User: The target is a dirigent protein from rice (Oryza): MARGLAVMSVLLFVLATTTKADMEGRSRPNALGNSLVPTHLHFYFHDKVTSPSPSAVRVVNPPNNTSLTFLGMVVVMDDPLTERPDPASKLVGHAQGMYVSSDQARIGFLQAMNIVLTAGSYNGSVVIVLGSNHISDIIHEMPILGGTGHFRFARGYAQARTYFLDPNGLDAIVEYNVYVFH
The starting design is a 69-residue minibinder: MAFRLYSEEEQKRRTREVFRERLSKAIADGDSQFDGLQVFKLWAMLVWAGGDAEDRALVQRYLEQRAAQ

Predicted complex (target, then binder):
């Protein structure tokens, strides 16, 4: 009787452990099965440099201060993300990180940022972008290398397009379409 | 204050006009009030707007003026 109870307990533990381990052992969905349709995030990124409260600041000067590529310049940013192009529209997150001038021939950046969502179904989640961005391109595509929260183990791509430039205030509005497989 | 949108072509034209005016004035005045990020933003906006070789020369001249101060 004691051994029969122990065998039943071990069998129940093995079954429960196997079921729990199977569910917990899935570190991520397979790319085809769980991500046939990506999550589409759409927002407007606001880069402000001359306002009373600038959102982007240069922290490293280019070593050649007459270079038209600005090679070696580093800018740190905490740029608001809005639902519509209007800066007064609903805040949906922040893009926090840096862009680094990294092309000897033209204006091009290594862009590294956390897209921190603060509204909607994914509030509190982060999407990580690390990619190349050349100013002369019409569409700037950058990979998604990961995320947190709802976007753990995420992959995908972001496409950025200049939406509006204010040459008086030196502000830029960039439209983002982000496709996240998670 | 109402947020206003222009067509892309009109935005580009206005960007070129404002950029040329601001840089030409800054060069003529011998000032250095645009910092390095502001000069970069002006130049990047001009590149987006389709600035020509004269516009590139204007930016280069301002950068050289700034560097000499």
């Amino acid at each position: 009787m004691a051994r029969g109870l122990a065998v039943m307990s071990v069998l129940l533990f093995v079954l429960a452990t196997t079921t729990k381990a199977d569910m917990e052992g899935r570190s991520r969905p397979n790319a085809l099965g769980n991500s046939l349709v990506p999550t589409h995030l759409h927002f407007y990124f606001h880069d402000k440099v001359t306002s009373p409260s600038p959102s982007a600041v240069r922290v490293v000067n280019p070593p050649n201060n007459t270079s038209l590529t600005f090679l070696g310049m580093v800018v740190v940013m905490d740029d608001p993300l809005t639902e519509r192009p209007d800066p007064a529209s609903k805040l949906v997150g922040h893009a926090q990180g840096m862009y680094v001038s990294s092309d000897q021939a033209r204006i091009g950046f290594l862009q590294a940022m956390n897209i921190v969502l603060t509204a909607g179904s994914y509030n509190g989640s982060v999407v990580i972008v690390l990619g190349s961005n050349h100013i002369s391109d019409i569409i700037h595509e950058m990979p998604i290398l990961g995320g947190t929260g709802h976007f753990r183990f995420a992959r995908g791509y972001a496409q950025a397009r200049t939406y509006f430039l204010d040459p008086n205030g030196l502000d830029a509005i960039v439209e983002y379409n982000v496709y996240v497989f998670h | 204050m109402a947020f206003r949108l222009y067509s892309e072509e009109e935005q580009k034209r206005r960007t070129r006009e404002v950029f040329r005016e601001r840089l030409s004035k800054a060069i003529a005045d011998g000032d250095s009030q645009f910092d390095g990020l502001q000069v970069f933003k002006l130049w990047a906006m001009l590149v987006w707007a389709g600035g020509d070789a004269e516009d590139r020369a204007l930016v280069q001249r301002y950068l050289e003026q700034r560097a000499a101060q």
Where do they meet?

Model: The binder's second helix lies across a largely hydrophobic target surface that includes Val49, Phe70, Met73, Val75, Ile107, Phe109 and Leu170, with acidic Asp47 alongside. The first helix and its preceding loop meet the target around Arg161 to Pro167, while the third helix rests against the target loop bearing Thr66 and Leu68. All structures and binding changes described here are computational predictions, not experimental observations.

User: What does Glu8→Met + Leu63→Trp do to the binder?

Model: It is predicted to diminish binding. Met8 gives up a salt bridge to target Arg161 and only grazes Thr162 and Tyr163. Trp63 keeps leucine's contacts with target Thr66 and Phe70 and adds a hydrogen bond to the Asn65 backbone. Either replacement could be responsible, and neither is kept.

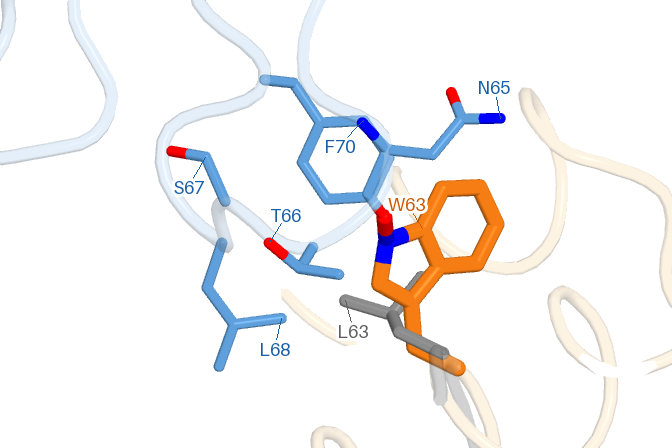
Leu63→Trp beside target Asn65, Thr66 and Phe70, with the old side chain gray, the new one orange and target residues blue. Throughout, dashed lines are the polar contacts of just the one model drawn; the text goes by what most predictions agree on, which may be fewer bonds.

User: What about Gln11→Tyr + Leu63→Ile?

Model: The calculation disfavors this variant. Tyr11 still touches target Phe164 but loses glutamine's hydrogen bond to the Tyr163 backbone. Ile63 retains target Thr66 and Phe70, while binder Val59 loses target Leu68. The missing bond or isoleucine's branching near the helix backbone may be the cost. The starting design remains the best design so far.

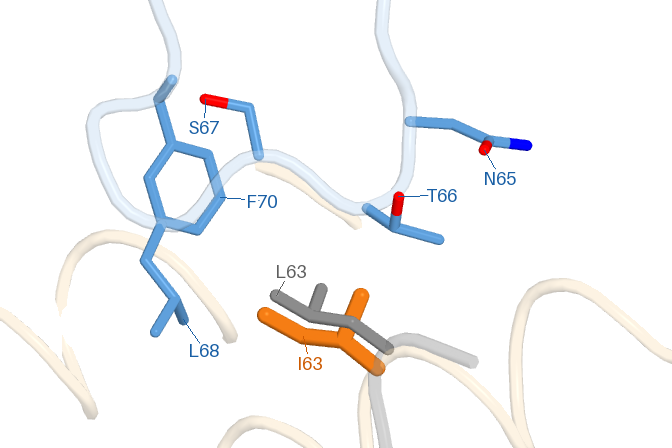
Leu63→Ile beside target Thr66, Leu68 and Phe70.

User: And Leu37→Met + Ala44→Leu?

Model: The pair is predicted to be tolerated, without a gain, and is not kept. Met37 holds target Val49 and Val75 but lets go of Val57 and Arg58. The larger Leu44 reaches target Ile107 and Phe109 as well as Ile135, while binder Phe40 trades target Ile107 for Tyr99. Gains and losses may cancel.

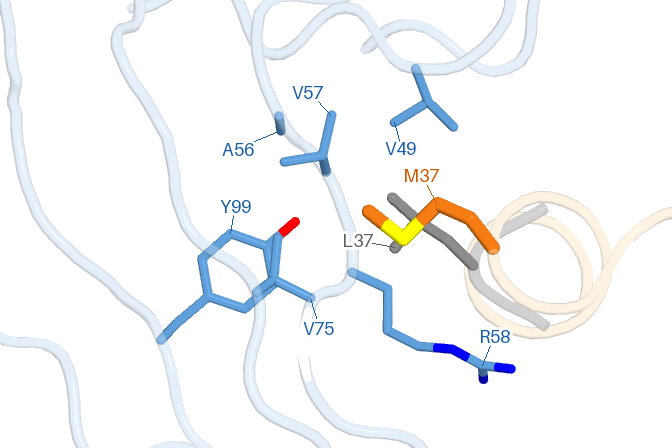
Leu37→Met among target Val49, Val57, Arg58 and Val75.

User: How does Arg4→Glu + Glu8→Arg + Glu64→Thr fare?

Model: Predicted binding is about the same, so the starting design stays. Binder positions 4 and 64 have little target contact before or after. At position 8, a salt bridge with target Arg161 becomes a close pairing of positive charges. That this is tolerated suggests the bridge contributes little.

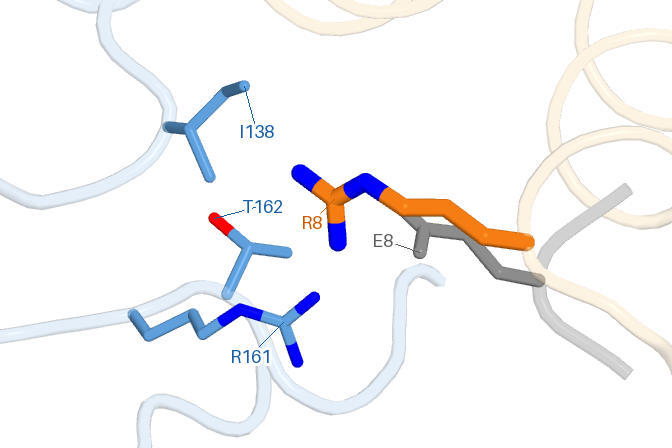
Glu8→Arg near target Ile138, Arg161 and Thr162.

User: What happens with Lys41→Val?

Model: It is expected neither to help nor to hurt, and is not adopted. Valine loses the salt bridge to target Asp47 but preserves contact with Val49 and Leu170. Lysine's charge pairing may only just repay the cost of drawing it out of water.

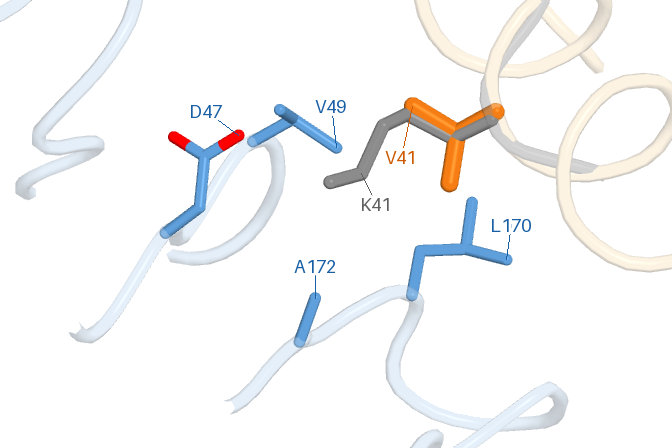
Lys41→Val beside target Asp47, Val49 and Leu170.

User: And Lys41→Arg?

Model: This replacement is predicted to boost binding. Arginine keeps the salt bridge to target Asp47 and the contacts with Val49 and Leu170, and adds hydrogen bonds to the backbones of Asp47 and Leu170. Its flat guanidinium group can donate bonds in several directions, which probably anchors it better than lysine. This becomes the best design so far.

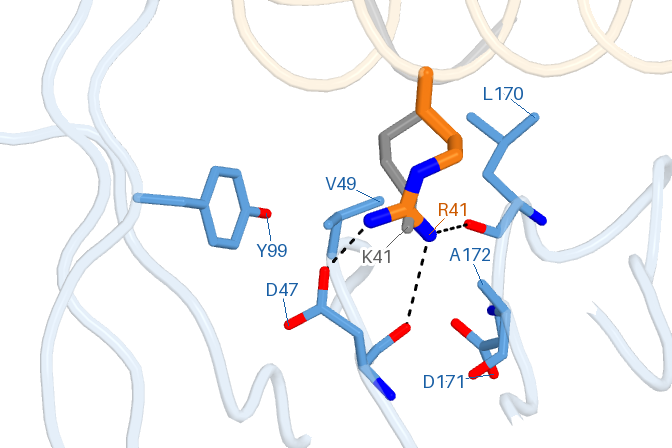
Lys41→Arg among target Asp47, Val49, Tyr99 and Leu170.

User: Building on that, what does Gln11→Asn + Leu37→Phe do?

Model: The calculation favors it, and both replacements carry forward. Asn11 touches target Phe164 and bonds to the Leu165 backbone, as Gln11 does in the Arg41 design. Phe37 retains target Val49, Val57, Arg58 and Val75 and also reaches Met73. Although binder Phe3 and Phe19 lose some contacts, the ring plausibly fills this hydrophobic patch better. Its effect cannot be separated from that of Asn11.

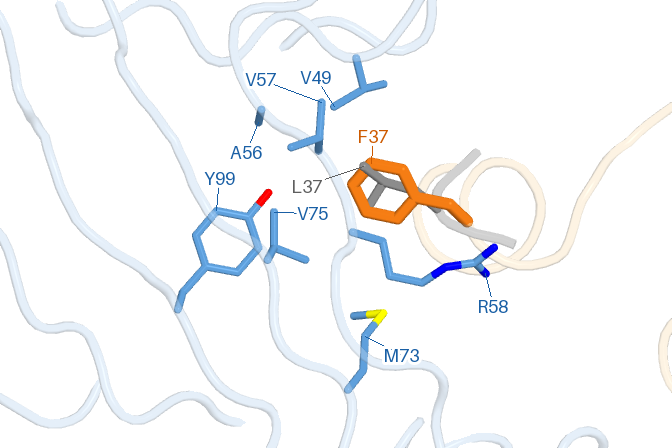
Leu37→Phe among target Val49, Val57, Arg58, Met73 and Val75.

User: What about Phe3→Leu + Phe40→Tyr + Leu42→Phe?

Model: These are predicted to be tolerated but bring no advantage, so none is kept. Leu3 retains target Pro87 while losing Pro85, Asp86 and Ile173. Tyr40 meets the same target Phe70, Met73 and Phe109, and Phe42 still meets Leu170, so the added hydroxyl and ring find no new partners. Contacts gained by binder Leu5 and Phe19 may offset the losses.

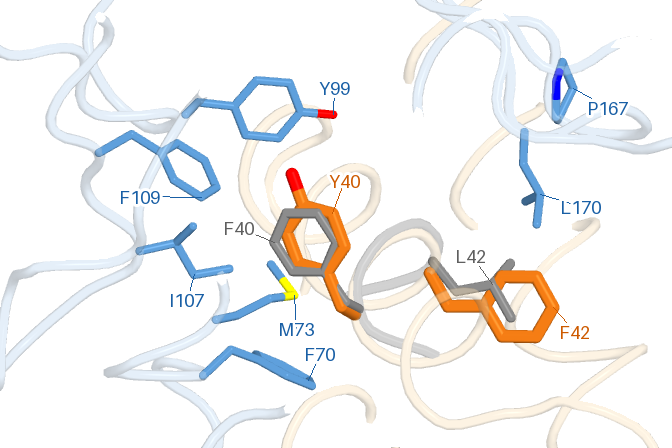
Phe40→Tyr + Leu42→Phe near target Phe70, Met73, Phe109 and Leu170.

User: How about Thr15→Ile + Ile27→Val + Phe40→Met?

Model: This variant is predicted to be advantageous and becomes the best design so far. Ile15 adds target Leu165 to threonine's contact with Pro167, a nonpolar side chain suiting nonpolar neighbors. Position 27 has no lasting target contact either way, and flexible Met40 keeps target Phe70, Met73 and Phe109. Binder Phe19 regains target Pro167 and Leu170, and binder Val39 gains target Phe70, though binder Arg22 loses a hydrogen bond. Broader hydrophobic contact is a plausible cause, but no single replacement can take the credit.

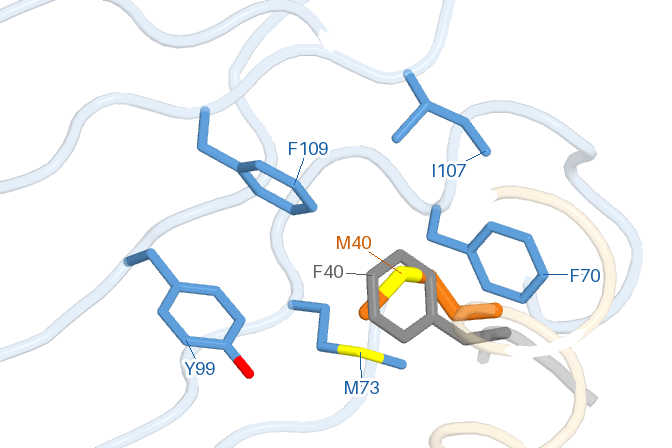
Phe40→Met among target Phe70, Met73 and Phe109.

User: What does Phe3→Tyr + Val18→Ile + Trp43→Arg do?

Model: It is predicted to diminish binding sharply and is dropped. Tyr3 loses target Pro85 and Asp86, while Ile18 stays against Pro167. Like tryptophan, Arg43 touches target Leu68 and Ile107 and bonds to the Leu68 backbone. Elsewhere, binder Phe19 and Phe37 lose contacts as Leu5 and Met40 gain some. These shifts do not readily explain so large a fall, though placing a charge against hydrophobic side chains could be costly.

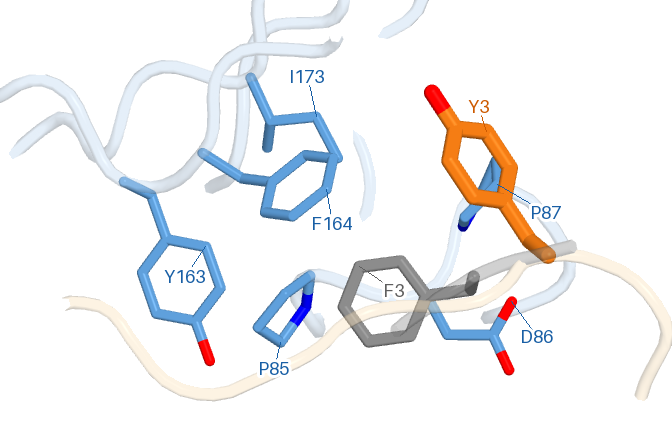
Phe3→Tyr near target Pro85, Asp86, Pro87 and Ile173.

User: And Phe19→Arg?

Model: The calculation shows no clear preference, so Phe19 stays. Arginine exchanges the ring's contacts with target Pro167 and Leu170 for a hydrogen bond to the Gly169 backbone, while binder Arg41 and Trp43 lose hydrogen bonds. Position 19 seems able to accept either polar or nonpolar contact.

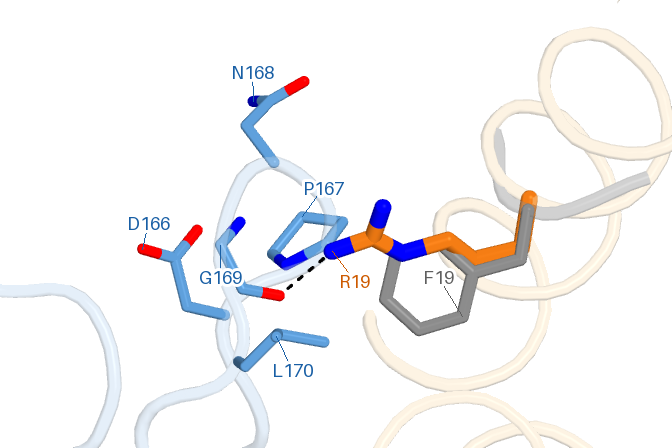
Phe19→Arg beside target Pro167, Gly169 and Leu170.

User: What happens with Gln60→Met?

Model: Binding is predicted to stay about level, and Gln60 is retained. Methionine loses the hydrogen bond to the backbone of target Thr66 but rests against both Thr66 and Leu68, while binder Ala44 loses target Ile107. The bond appears dispensable, at least when a side chain of similar length takes its place.

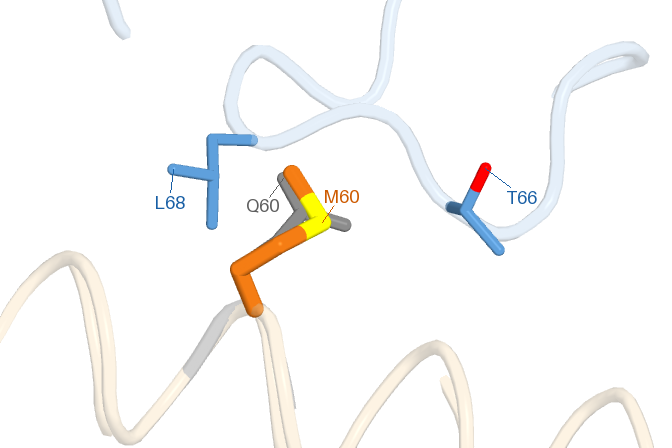
Gln60→Met beside target Thr66 and Leu68.

User: What about Phe3→Tyr + Val18→Ile, leaving Trp43 in place?

Model: The pair is predicted to be tolerated, with no gain, and is not kept. Here Tyr3 preserves target Pro85, Asp86, Pro87 and Ile173, and Ile18 again touches Pro167. The earlier steep decline therefore points to Trp43→Arg, at least alongside these replacements. Binder Trp43 loses its bond to the target Leu68 backbone here without evident penalty, suggesting that its large hydrophobic ring matters more than that bond.

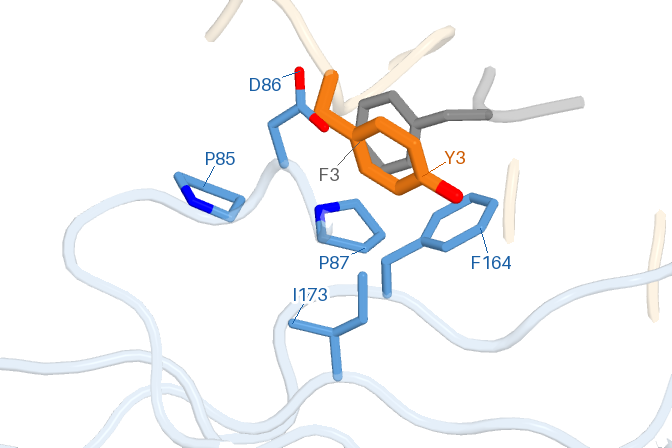
Phe3→Tyr near target Pro85, Asp86, Pro87 and Ile173, with the old binder laid onto the new pose.

User: How does Arg41→Met + Gln60→Leu fare?

Model: It is expected to hurt, so neither replacement stays. Met41 keeps target Val49 and Leu170 but loses the Asp47 salt bridge, the backbone bonds and a hydrogen bond that arginine makes to target Tyr99 in the best design so far. Leu60 keeps target Leu68 but loses the Thr66 bond. Since methionine at 60 is tolerated without that bond, losing arginine's network is the likelier cause, although leucine is not assessed alone.

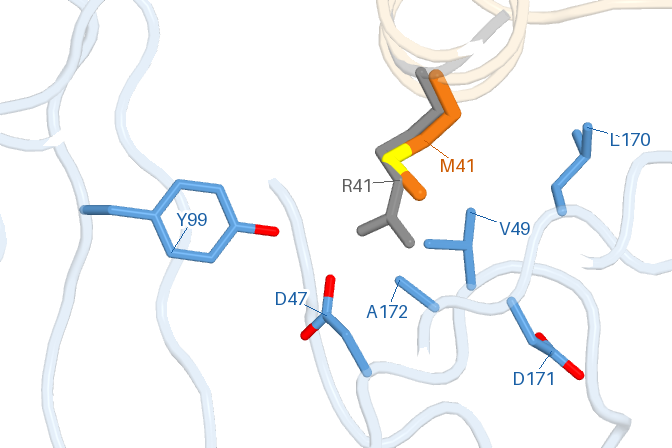
Arg41→Met among target Asp47, Val49, Tyr99 and Leu170.

User: And Arg41→Pro?

Model: This is predicted to be severely damaging, and Arg41 stays. Proline keeps only the contact with target Leu170, losing Val49 and all of arginine's polar interactions. Binder Phe37 also loses target Val49, and binder Phe19 loses target Pro167 and Leu170. Lacking a backbone amide hydrogen, proline probably distorts the central helix too.

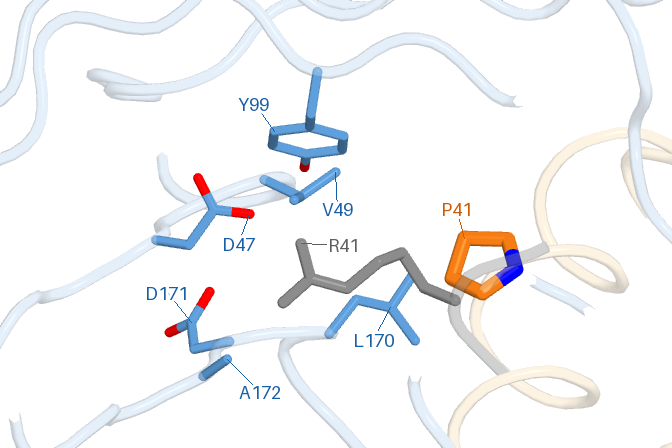
Arg41→Pro among target Asp47, Val49, Tyr99 and Leu170.

User: Which design is best overall?

Model: It carries Gln11→Asn + Thr15→Ile + Ile27→Val + Leu37→Phe + Phe40→Met + Lys41→Arg. It is predicted to bind far better than the starting design, and its interface is modelled with confidence.
Its sequence is: MAFRLYSEEENKRRIREVFRERLSKAVADGDSQFDGFQVMRLWAMLVWAGGDAEDRALVQRYLEQRAAQ

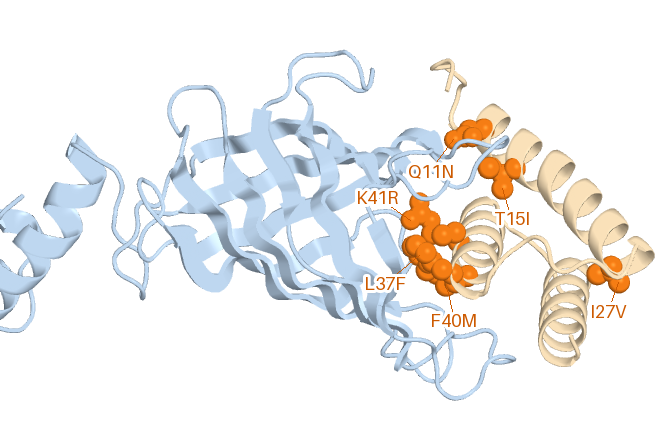
The final complex, with the target pale blue, the binder pale orange and side chains that differ from the start as orange spheres.

User: What does this target want from a binder?

Model: The predictions favor an intact, mostly hydrophobic second helix with a polar anchor at position 41. Arginine suits that spot, linking target Asp47, Tyr99 and the Leu170 backbone. Around it, they favor tryptophan at 43 against target Leu68 and Ile107. The favored combinations also place phenylalanine at 37 by target Val49, Met73 and Val75, methionine at 40 by target Phe70 and Phe109, isoleucine at 15 by target Leu165 and Pro167, and a hydrogen-bonding amide at 11, though their individual contributions are unresolved.

Binder positions 3, 8, 18, 19 and 60 appear more forgiving. The predictions argue most strongly against proline at 41 and arginine at 43. More tentatively, they favor preserving Arg41's hydrogen bonds and keeping Leu63, since both variants that replace this leucine are disfavored, each with another replacement present.